Client: What surface does this antibody Fv cover on its target, a carboxymuconolactone decarboxylase-like domain-containing protein?

The target sequence is: MKLSSSFESFAKDAPEHQQAFGQLVKTWGDLSALEDKTNHLSYLAVLAATGKTSGIPFHVMLAKKSGASRQEVISAILIGLPAVGNEIINALPIAVEAYDVNESLNS

The starting Fv is: VH: QVQLVQSGAEVKKPGASVKVSCKAFGYTFTNHILDWVRQAPGQGLEWVGWINAKNGIINYAQKFQGRVTMTRDTSISTAYMELSRLRSDDTAVYYCAREDNDPLALDIWGQGTMVTVSS VL: DIQMTQSPSSVSASVGDRVTIACRASESIYNMLNWYQQRPGKAPQLLIYATVNLHSGVPSRFSGSGSGTDFTLTINSLQPEDFATYYCQQMFSTDETFGGGTKLEIK

Backbone model:
């Protein structure tokens, strides 16, 4: 997975802002009342609905480590389709490819 | 107080097995993945594998596939790593470590368990 | 497997010096790069997560930077307690890997 030039510039040109962002992400996860699997599947739904597909492989991997099935990931990607329309389907091949990268997990 | 407490040092002969325990305190055991990492004397850290404490999903480093078994007992908040068919180059300190929730990092480490394999 | 290469393998320095340690991944790992400090005879301790974020209680003289494949740990104004071995680690794939370590010794 390659970083975008925007994200590389964020890390390089504004390291303190990126550090604060990283701490926000960690804090938000720590404050969540959702279990890890539910958090990661919910996040995938948001990424798919907003078209922010570059984050999908990371959160698929995190969901998978939390015990999410292939069908649970697919469901999370697609759950927003009635609300936001067909473009959400563009996220599906990215999610499935990321899930299938390591089929050696015992689940 | 969050901590991981491991079982004591072991001395084994080649061909034997060893089972190291890691008991969790001060947090909800089933909310985290536990990693096992070893360090041979004078050497660096080597990842052995992890286990998801909630559902028992495992992932082992290829080097240890077929020789390592990771289990857990959620009723006593304890993870286990068993390494079989020991050889002298398995001599190392074995650490358990807790994975943090998003972003991933090993934020709490056990004290380590020395396993010595000698004839 | 994603291979992590640290350099240098060791460095000698004095209290008050600035030290830079490099870590390179064999393929892009986004920002999912952690740094650990291991003092002699002790277990490793988390120092930096997600490339730039200081773990709780870590002094501000430590900083991380980088993106994609090239990462750096910097220690400004070395203190006596900083003489330790430092490891990078990727957690982008489910098969986690560590760098070979950099031993920081007192001159």
């Amino acid at each position: 997975m390659k970083l975008s030039s925007s994200f590389e510039s964020f890390a390089k040109d504004a390291p303190e802002h990126q550090q604060a962002f990283g701490q926000l992400v960690k804090t938000w996860g720590d404050l969540s009342a959702l279990e890890d699997k539910t958090n990661h599947l919910s996040y995938l739904a948001v990424l798919a609905a907003t078209g922010k597909t570059s984050g999908i492989p990371f959160h698929v991997m995190l969901a998978k480590k939390s015990g999410a099935s292939r069908q649970e990931v697919i469901s999370a990607i697609l759950i927003g389709l009635p609300a936001v329309g067909n473009e959400i389907i563009n996220a599906l091949p990215i999610a499935v490819e990321a899930y299938d990268v390591n089929e050696s997990l015992n689940s | 107080q969050v901590q991981l407490v491991q079982s004591g040092a072991e001395v084994k002969k080649p061909g034997a097995s060893v089972k190291v325990s890691c008991k969790a305190f001060g947090y909800t055991f089933t909310n985290h993945i536990l990693d096992w990492v070893r360090q041979a004397p004078g050497q660096g850290l080597e990842w052995v594998g992890w286990i998801n404490a909630k559902n028992g999903i495992i992932n082992y480093a290829q080097k240890f596939q077929g020789r390592v078994t990771m289990t857990r007992d959620t009723s006593i908040s304890t993870a286990y790593m068993e390494l079989s068919r020991l050889r002298s180059d398995d001599t190392a300190v074995y650490y358990c470590a807790r994975e943090d929730n998003d972003p991933l990092a090993l934020d709490i480490w056990g004290q380590g368990t020395m396993v010595t394999v000698s004839s | 497997d994603i291979q992590m290469t640290q350099s240098p393998s060791s460095v000698s320095a004095s209290v008050g010096d600035r030290v830079t340690i490099a870590c390179r991944a064999s393929e892009s790992i986004y920002n999912m790069l952690n740094w650990y400090q291991q003092r002699p005879g002790k277990a490793p301790q988390l120092l930096i997560y997600a490339t730039v974020n200081l773990h709780s209680g870590v002094p501000s003289r430590f900083s991380g930077s980088g993106s994609g494949t090239d990462f750096t740990l910097t220690i400004n104004s070395l203190q006596p307690e900083d003489f330790a071995t430092y490891y990078c680690q990727q957690m982008f794939s489910t098969d986690e890997t560590f760098g070979g370590g950099t031993k920081l010794e007192i001159k």

Consultant: A mostly helical face, with exposed lysines beside a hydrophobic patch and a loop near the C-terminus. All structures and binding effects here are computed predictions, not experimental measurements. Numbering runs sequentially along each chain rather than following an antibody scheme. Each design is compared with the parent, the best design so far.

Client: Heavy-chain E99, in CDR-H3, forms a salt bridge with target K65. What does E99R do?

Consultant: Computed binding goes down sharply, and no reliable bound structure emerges. The edit puts a positive charge where an acid meets the lysine, so attraction probably turns into repulsion.

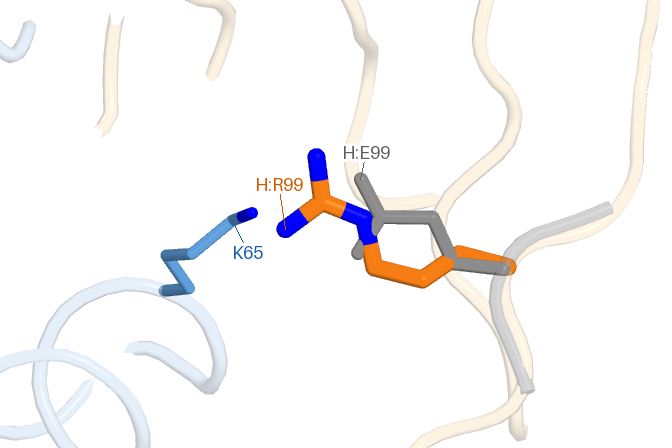
Heavy-chain E99R laid onto the parent's pose near target K65, with the old side chain gray, the new one orange and the target blue. In every panel, a dashed line is a polar contact in that particular model; only those that persist from model to model count as bonds in the text.

Client: Light-chain S28, in CDR-L1, grazes target M1, K2 and L3. How does S28T fare?

Consultant: It ranks about the same, so the parent stays. Threonine only brushes target M1 and L3, probably too lightly for an extra methyl group to matter.

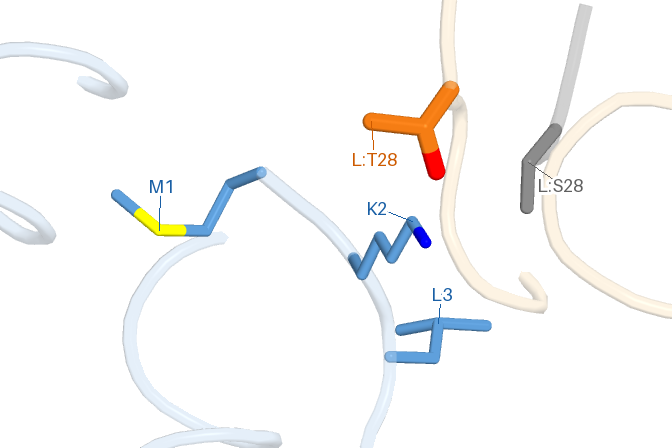
Light-chain S28T with target M1, K2 and L3.

Client: Heavy-chain D102, in CDR-H3, lightly touches target V25, K26, H40 and L62. What about D102N?

Consultant: Predicted affinity is essentially unchanged, and the edit is not kept. Asparagine also makes only glancing contacts, suggesting that the negative charge here contributes little.

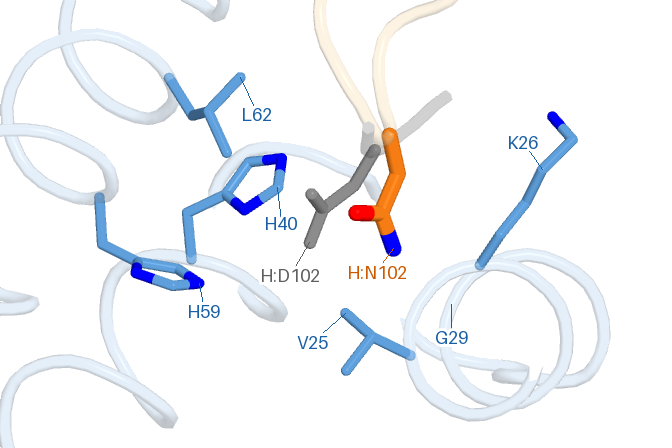
Heavy-chain D102N with target V25, K26, G29, H40 and L62.

Client: Light-chain F92, in CDR-L3, rests against target M1 and F58. What happens with F92L?

Consultant: The design ranks level with the parent, which stays. The pose shifts, and leucine lies against target V101. Contacts gained in that arrangement may offset those lost with the ring.

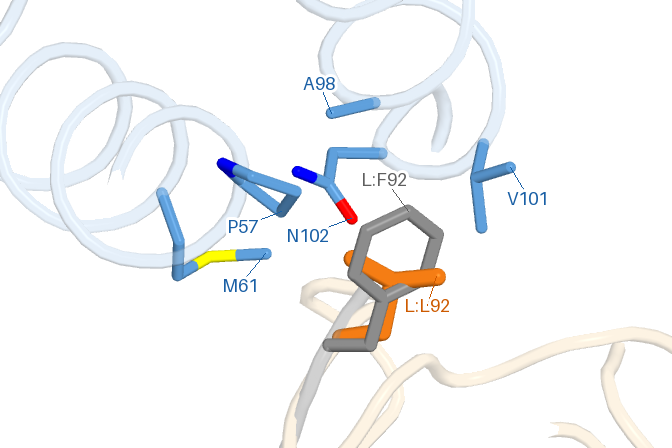
Light-chain F92L, with the parent laid onto the new pose, near target P57, M61, A98 and V101.

Client: And F92R, replacing that same light-chain ring on target M1 and F58?

Consultant: It ranks better and becomes the parent. The pose shifts here too. Arginine lies along target A98 and V101 and hydrogen-bonds to the backbone of target E97 and A98. Leucine also reaches V101 without a benefit, so these bonds probably make the difference: carbonyls at the end of a helix are good partners for arginine.

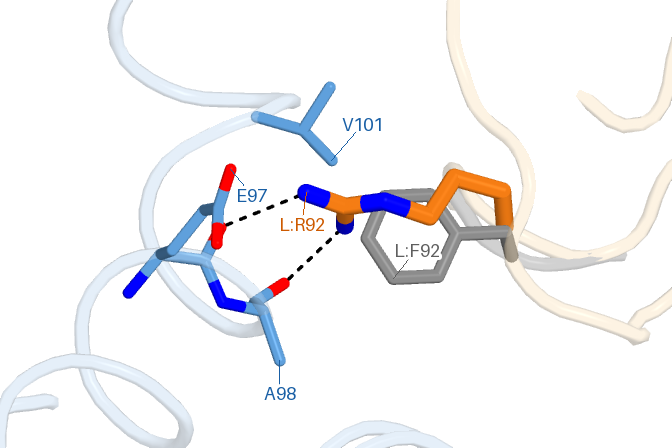
Light-chain F92R, with the earlier binder laid onto the new pose, near target E97, A98 and V101.

Client: In this parent, heavy-chain P103 in CDR-H3 has no consistent contact with the target. What does P103F do?

Consultant: Predicted affinity increases greatly, and the edit is carried forward. The ring settles against target G22, V25 and K26. Glycine leaves a hollow on a helix surface, which phenylalanine plausibly fills. Removing proline may also let the loop adjust: the heavy-chain N101 backbone now bonds to target H40, and heavy-chain D107 pairs with target K26.

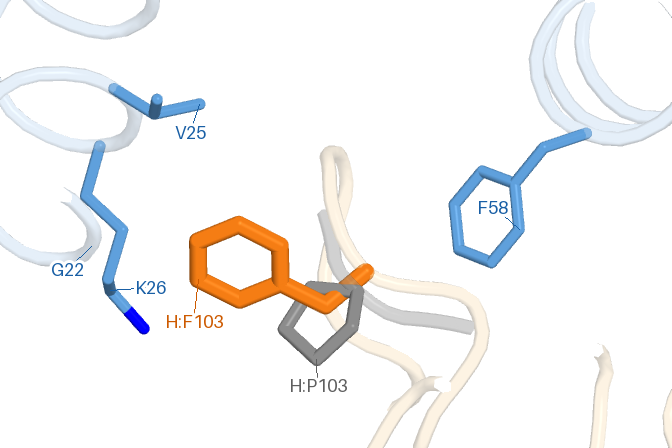
Heavy-chain P103F with target G22, V25, K26 and F58.

Client: Light-chain Y30, in CDR-L1, now sits on target P57. How does Y30W compare?

Consultant: Computed binding holds about steady, so tyrosine stays. Tryptophan keeps target P57 and extends to E97 and A98, but either aromatic ring seems sufficient to cover the proline.

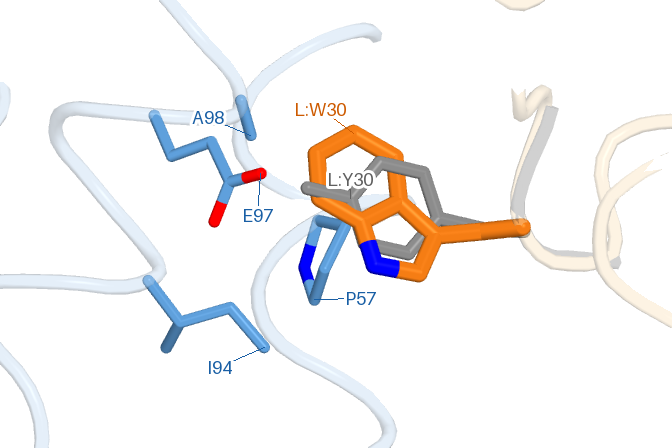
Light-chain Y30W with target P57, I94, E97 and A98.

Client: Light-chain M91, in CDR-L3, just reaches target M61 and K65. What about M91Y?

Consultant: That is a far poorer predicted binder. Tyrosine meets target F58, but CDR-H3 loses its hydrogen bond to target H40 and the contact between heavy-chain D102 and target V25. The rigid ring may crowd that neighboring loop where flexible methionine fits.

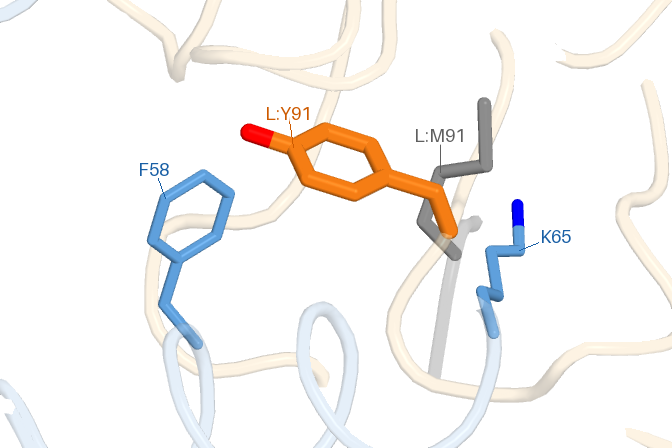
Light-chain M91Y with target F58 and K65.

Client: Heavy-chain I57, in CDR-H2, has no stable contact at this point, while heavy-chain D102 leans on target V25. What comes of I57L/D102E?

Consultant: Computed binding goes up, and both edits enter the parent. Leucine reaches target L105, glutamate stays on target V25, and light-chain S93 and D95 gain contacts with target E103. A closer fit to the target's C-terminal loop may explain it, but the edits come together, so neither can take the credit alone.

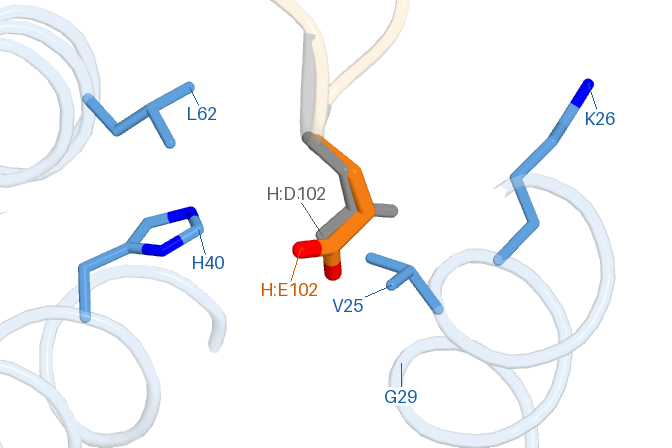
Heavy-chain D102E with target V25, K26, G29, H40 and L62.

Client: Light-chain R92 bonds to the backbone of target E97 and A98 and touches A98 and V101. What does R92L do?

Consultant: Predicted affinity decreases. Leucine retains only target V101, and its side chain cannot donate hydrogen bonds. This supports the idea that arginine's polar tip is what sets it apart from both leucine and phenylalanine.

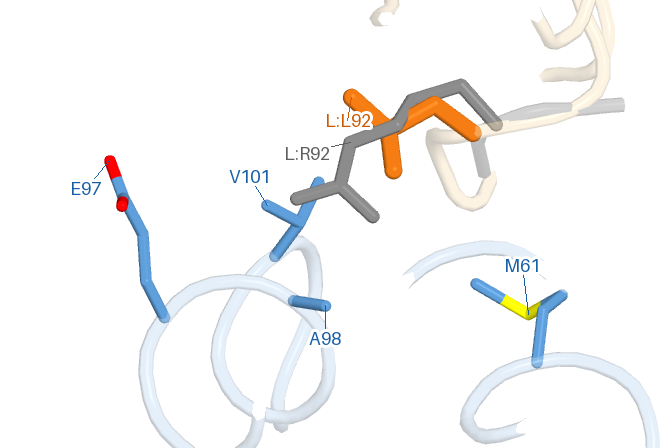
Light-chain R92L with target M61, E97, A98 and V101.

Client: Light-chain T94, in CDR-L3, touches target K65 and hydrogen-bonds to target E103 through both backbone and side chain. And T94K?

Consultant: It ranks worse. Lysine merely skims target V101 and E103, and light-chain R92 and S93 each lose a hydrogen bond. A positive charge near a glutamate apparently cannot replace the close fit of a short, hydroxyl-bearing side chain.

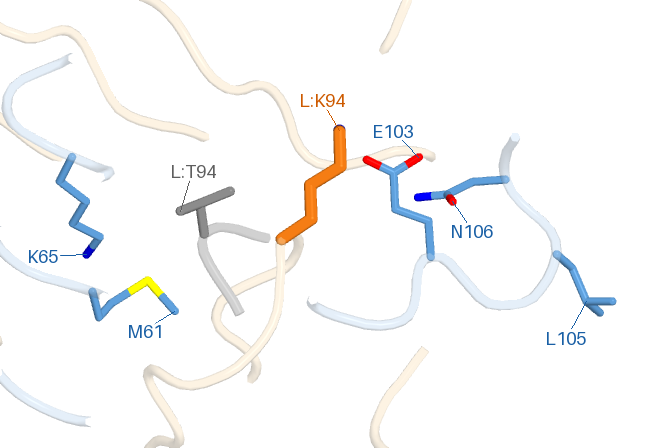
Light-chain T94K with target M61, K65, E103 and L105.

Client: Light-chain E96, also in CDR-L3, makes a salt bridge with target K65. How does E96D fare?

Consultant: Computed binding goes down, although the salt bridge survives. Light-chain S93 and D95 lose contacts with target E103, so the loop may have to move for the shorter acid to reach the lysine.

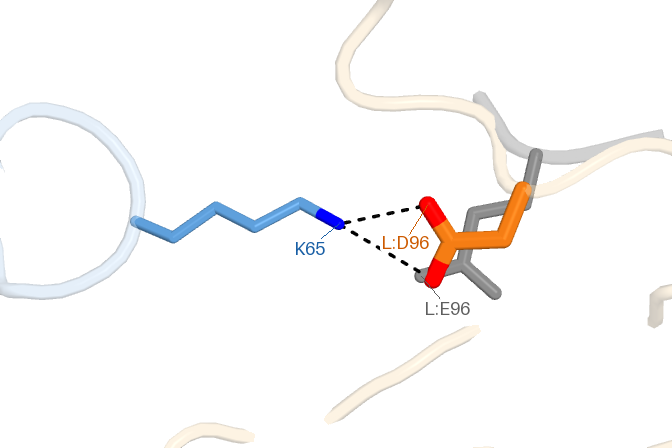
Light-chain E96D with target K65.

Client: Light-chain A50, in CDR-L2, lies against target F58. What happens with A50F?

Consultant: The design ranks far worse. Phenylalanine still contacts target F58, but heavy-chain L57 leaves target L105, and heavy-chain E99 fits less closely against target K65. There is probably room only for a small side chain, with extra bulk displacing the Fv.

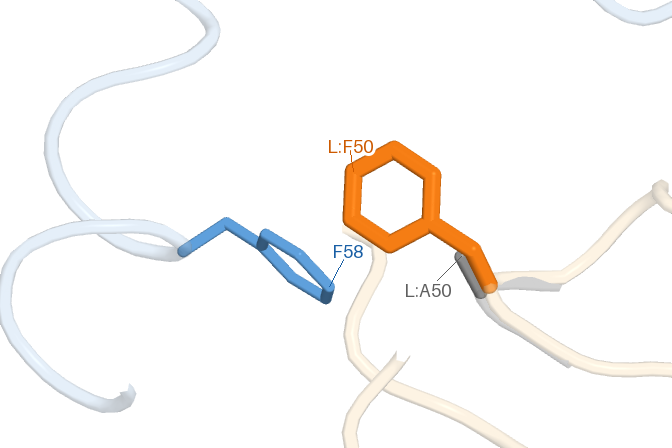
Light-chain A50F with target F58.

Client: Light-chain N53, in the same loop, contacts target Q18. What about N53I?

Consultant: It is a poorer predicted binder. Isoleucine still touches target Q18, but the light-chain L54 backbone loses its hydrogen bond to that glutamine, and light-chain A50 comes off target F58. A branched hydrophobic residue seems to fit this polar edge less well.

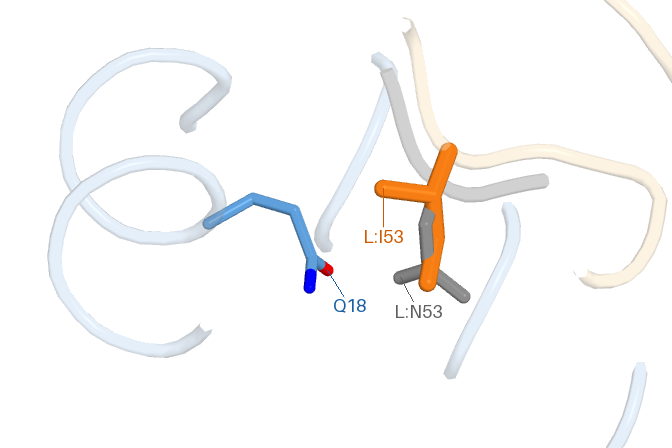
Light-chain N53I with target Q18.

Client: Heavy-chain D100 has a salt bridge with target K26, while light-chain D95 touches target E103 and hydrogen-bonds to target S104. What does heavy-chain D100E/light-chain D95E do?

Consultant: Predicted affinity decreases. Heavy-chain E100 touches target K26 without the salt bridge, and light-chain E95 only grazes target N106. The longer acids probably overshoot their partners, though the cost cannot be assigned to either edit.

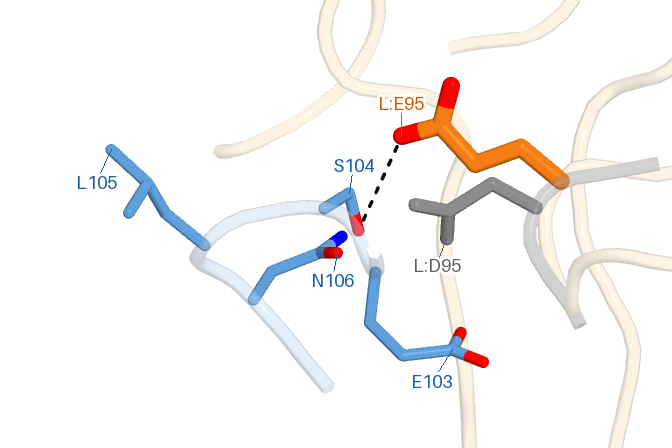
Light-chain D95E with target E103, S104, L105 and N106.

Client: Returning to light-chain Y30 on target P57, how does Y30D compare?

Consultant: It ranks worse than the parent. Aspartate hardly reaches the proline, and light-chain R92 loses its bond to target E97. Since tryptophan is tolerated, the likely cause is the missing ring, perhaps along with repulsion from target E97.

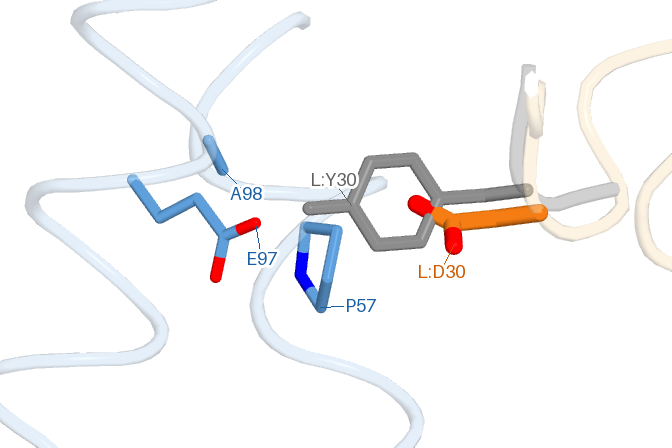
Light-chain Y30D with target P57, E97 and A98.

Client: Heavy-chain E102 rests on target V25. What does E102W do?

Consultant: Computed binding stays about level, and the parent is retained. Tryptophan spreads across target V25, G29, N39, H40, Y43 and H59, while heavy-chain L57 loses target L105. The contacts do not clearly explain why so much added packing brings no gain.

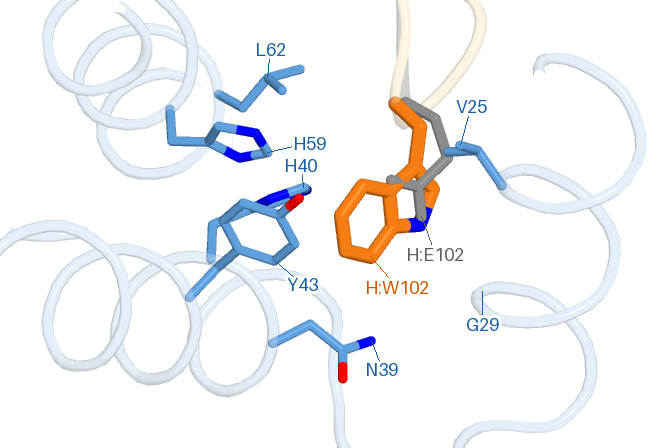
Heavy-chain E102W with target V25, G29, N39, H40, Y43 and H59.

Client: Which design ranks best overall?

Consultant: The one carrying heavy-chain I57L/D102E/P103F and light-chain F92R. It is a far better predicted binder than the start, with a confidently modelled interface.

Its sequence is: VH: QVQLVQSGAEVKKPGASVKVSCKAFGYTFTNHILDWVRQAPGQGLEWVGWINAKNGLINYAQKFQGRVTMTRDTSISTAYMELSRLRSDDTAVYYCAREDNEFLALDIWGQGTMVTVSS VL: DIQMTQSPSSVSASVGDRVTIACRASESIYNMLNWYQQRPGKAPQLLIYATVNLHSGVPSRFSGSGSGTDFTLTINSLQPEDFATYYCQQMRSTDETFGGGTKLEIK

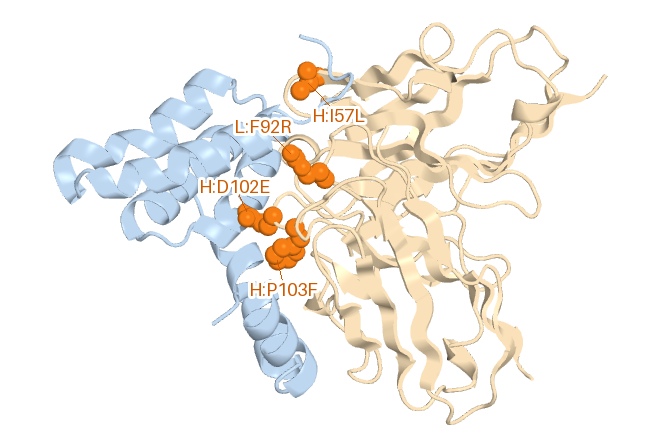
The final complex, with the target pale blue, the binder pale orange and the side chains that differ from the start as orange spheres.

Client: So what does this target want from a binder?

Consultant: The predictions favor acids of matching length at the target's lysines: glutamates at heavy-chain 99 and light-chain 96 for K65, and probably aspartate at heavy-chain 100 for K26. They favor phenylalanine at heavy-chain 103 over target G22 and V25, and an aromatic ring at light-chain 30 on target P57. Heavy-chain L104 and light-chain M32 cover the hydrophobic patch around target F58 and M61, though no edit tests them.

Toward the target's C-terminus, they favor hydrogen bonding: arginine at light-chain 92 for the helix end, threonine at light-chain 94 and probably aspartate at light-chain 95 for the loop beyond. Heavy-chain L57 and E102 help as a pair, although position 102 tolerates quite different side chains.

They disfavor large rings at light-chain 50 and 91, positive charge at heavy-chain 99 or light-chain 94, isoleucine at light-chain 53 and aspartate at light-chain 30. Even an edit that preserves charge can lower predicted affinity when it changes a side chain's reach.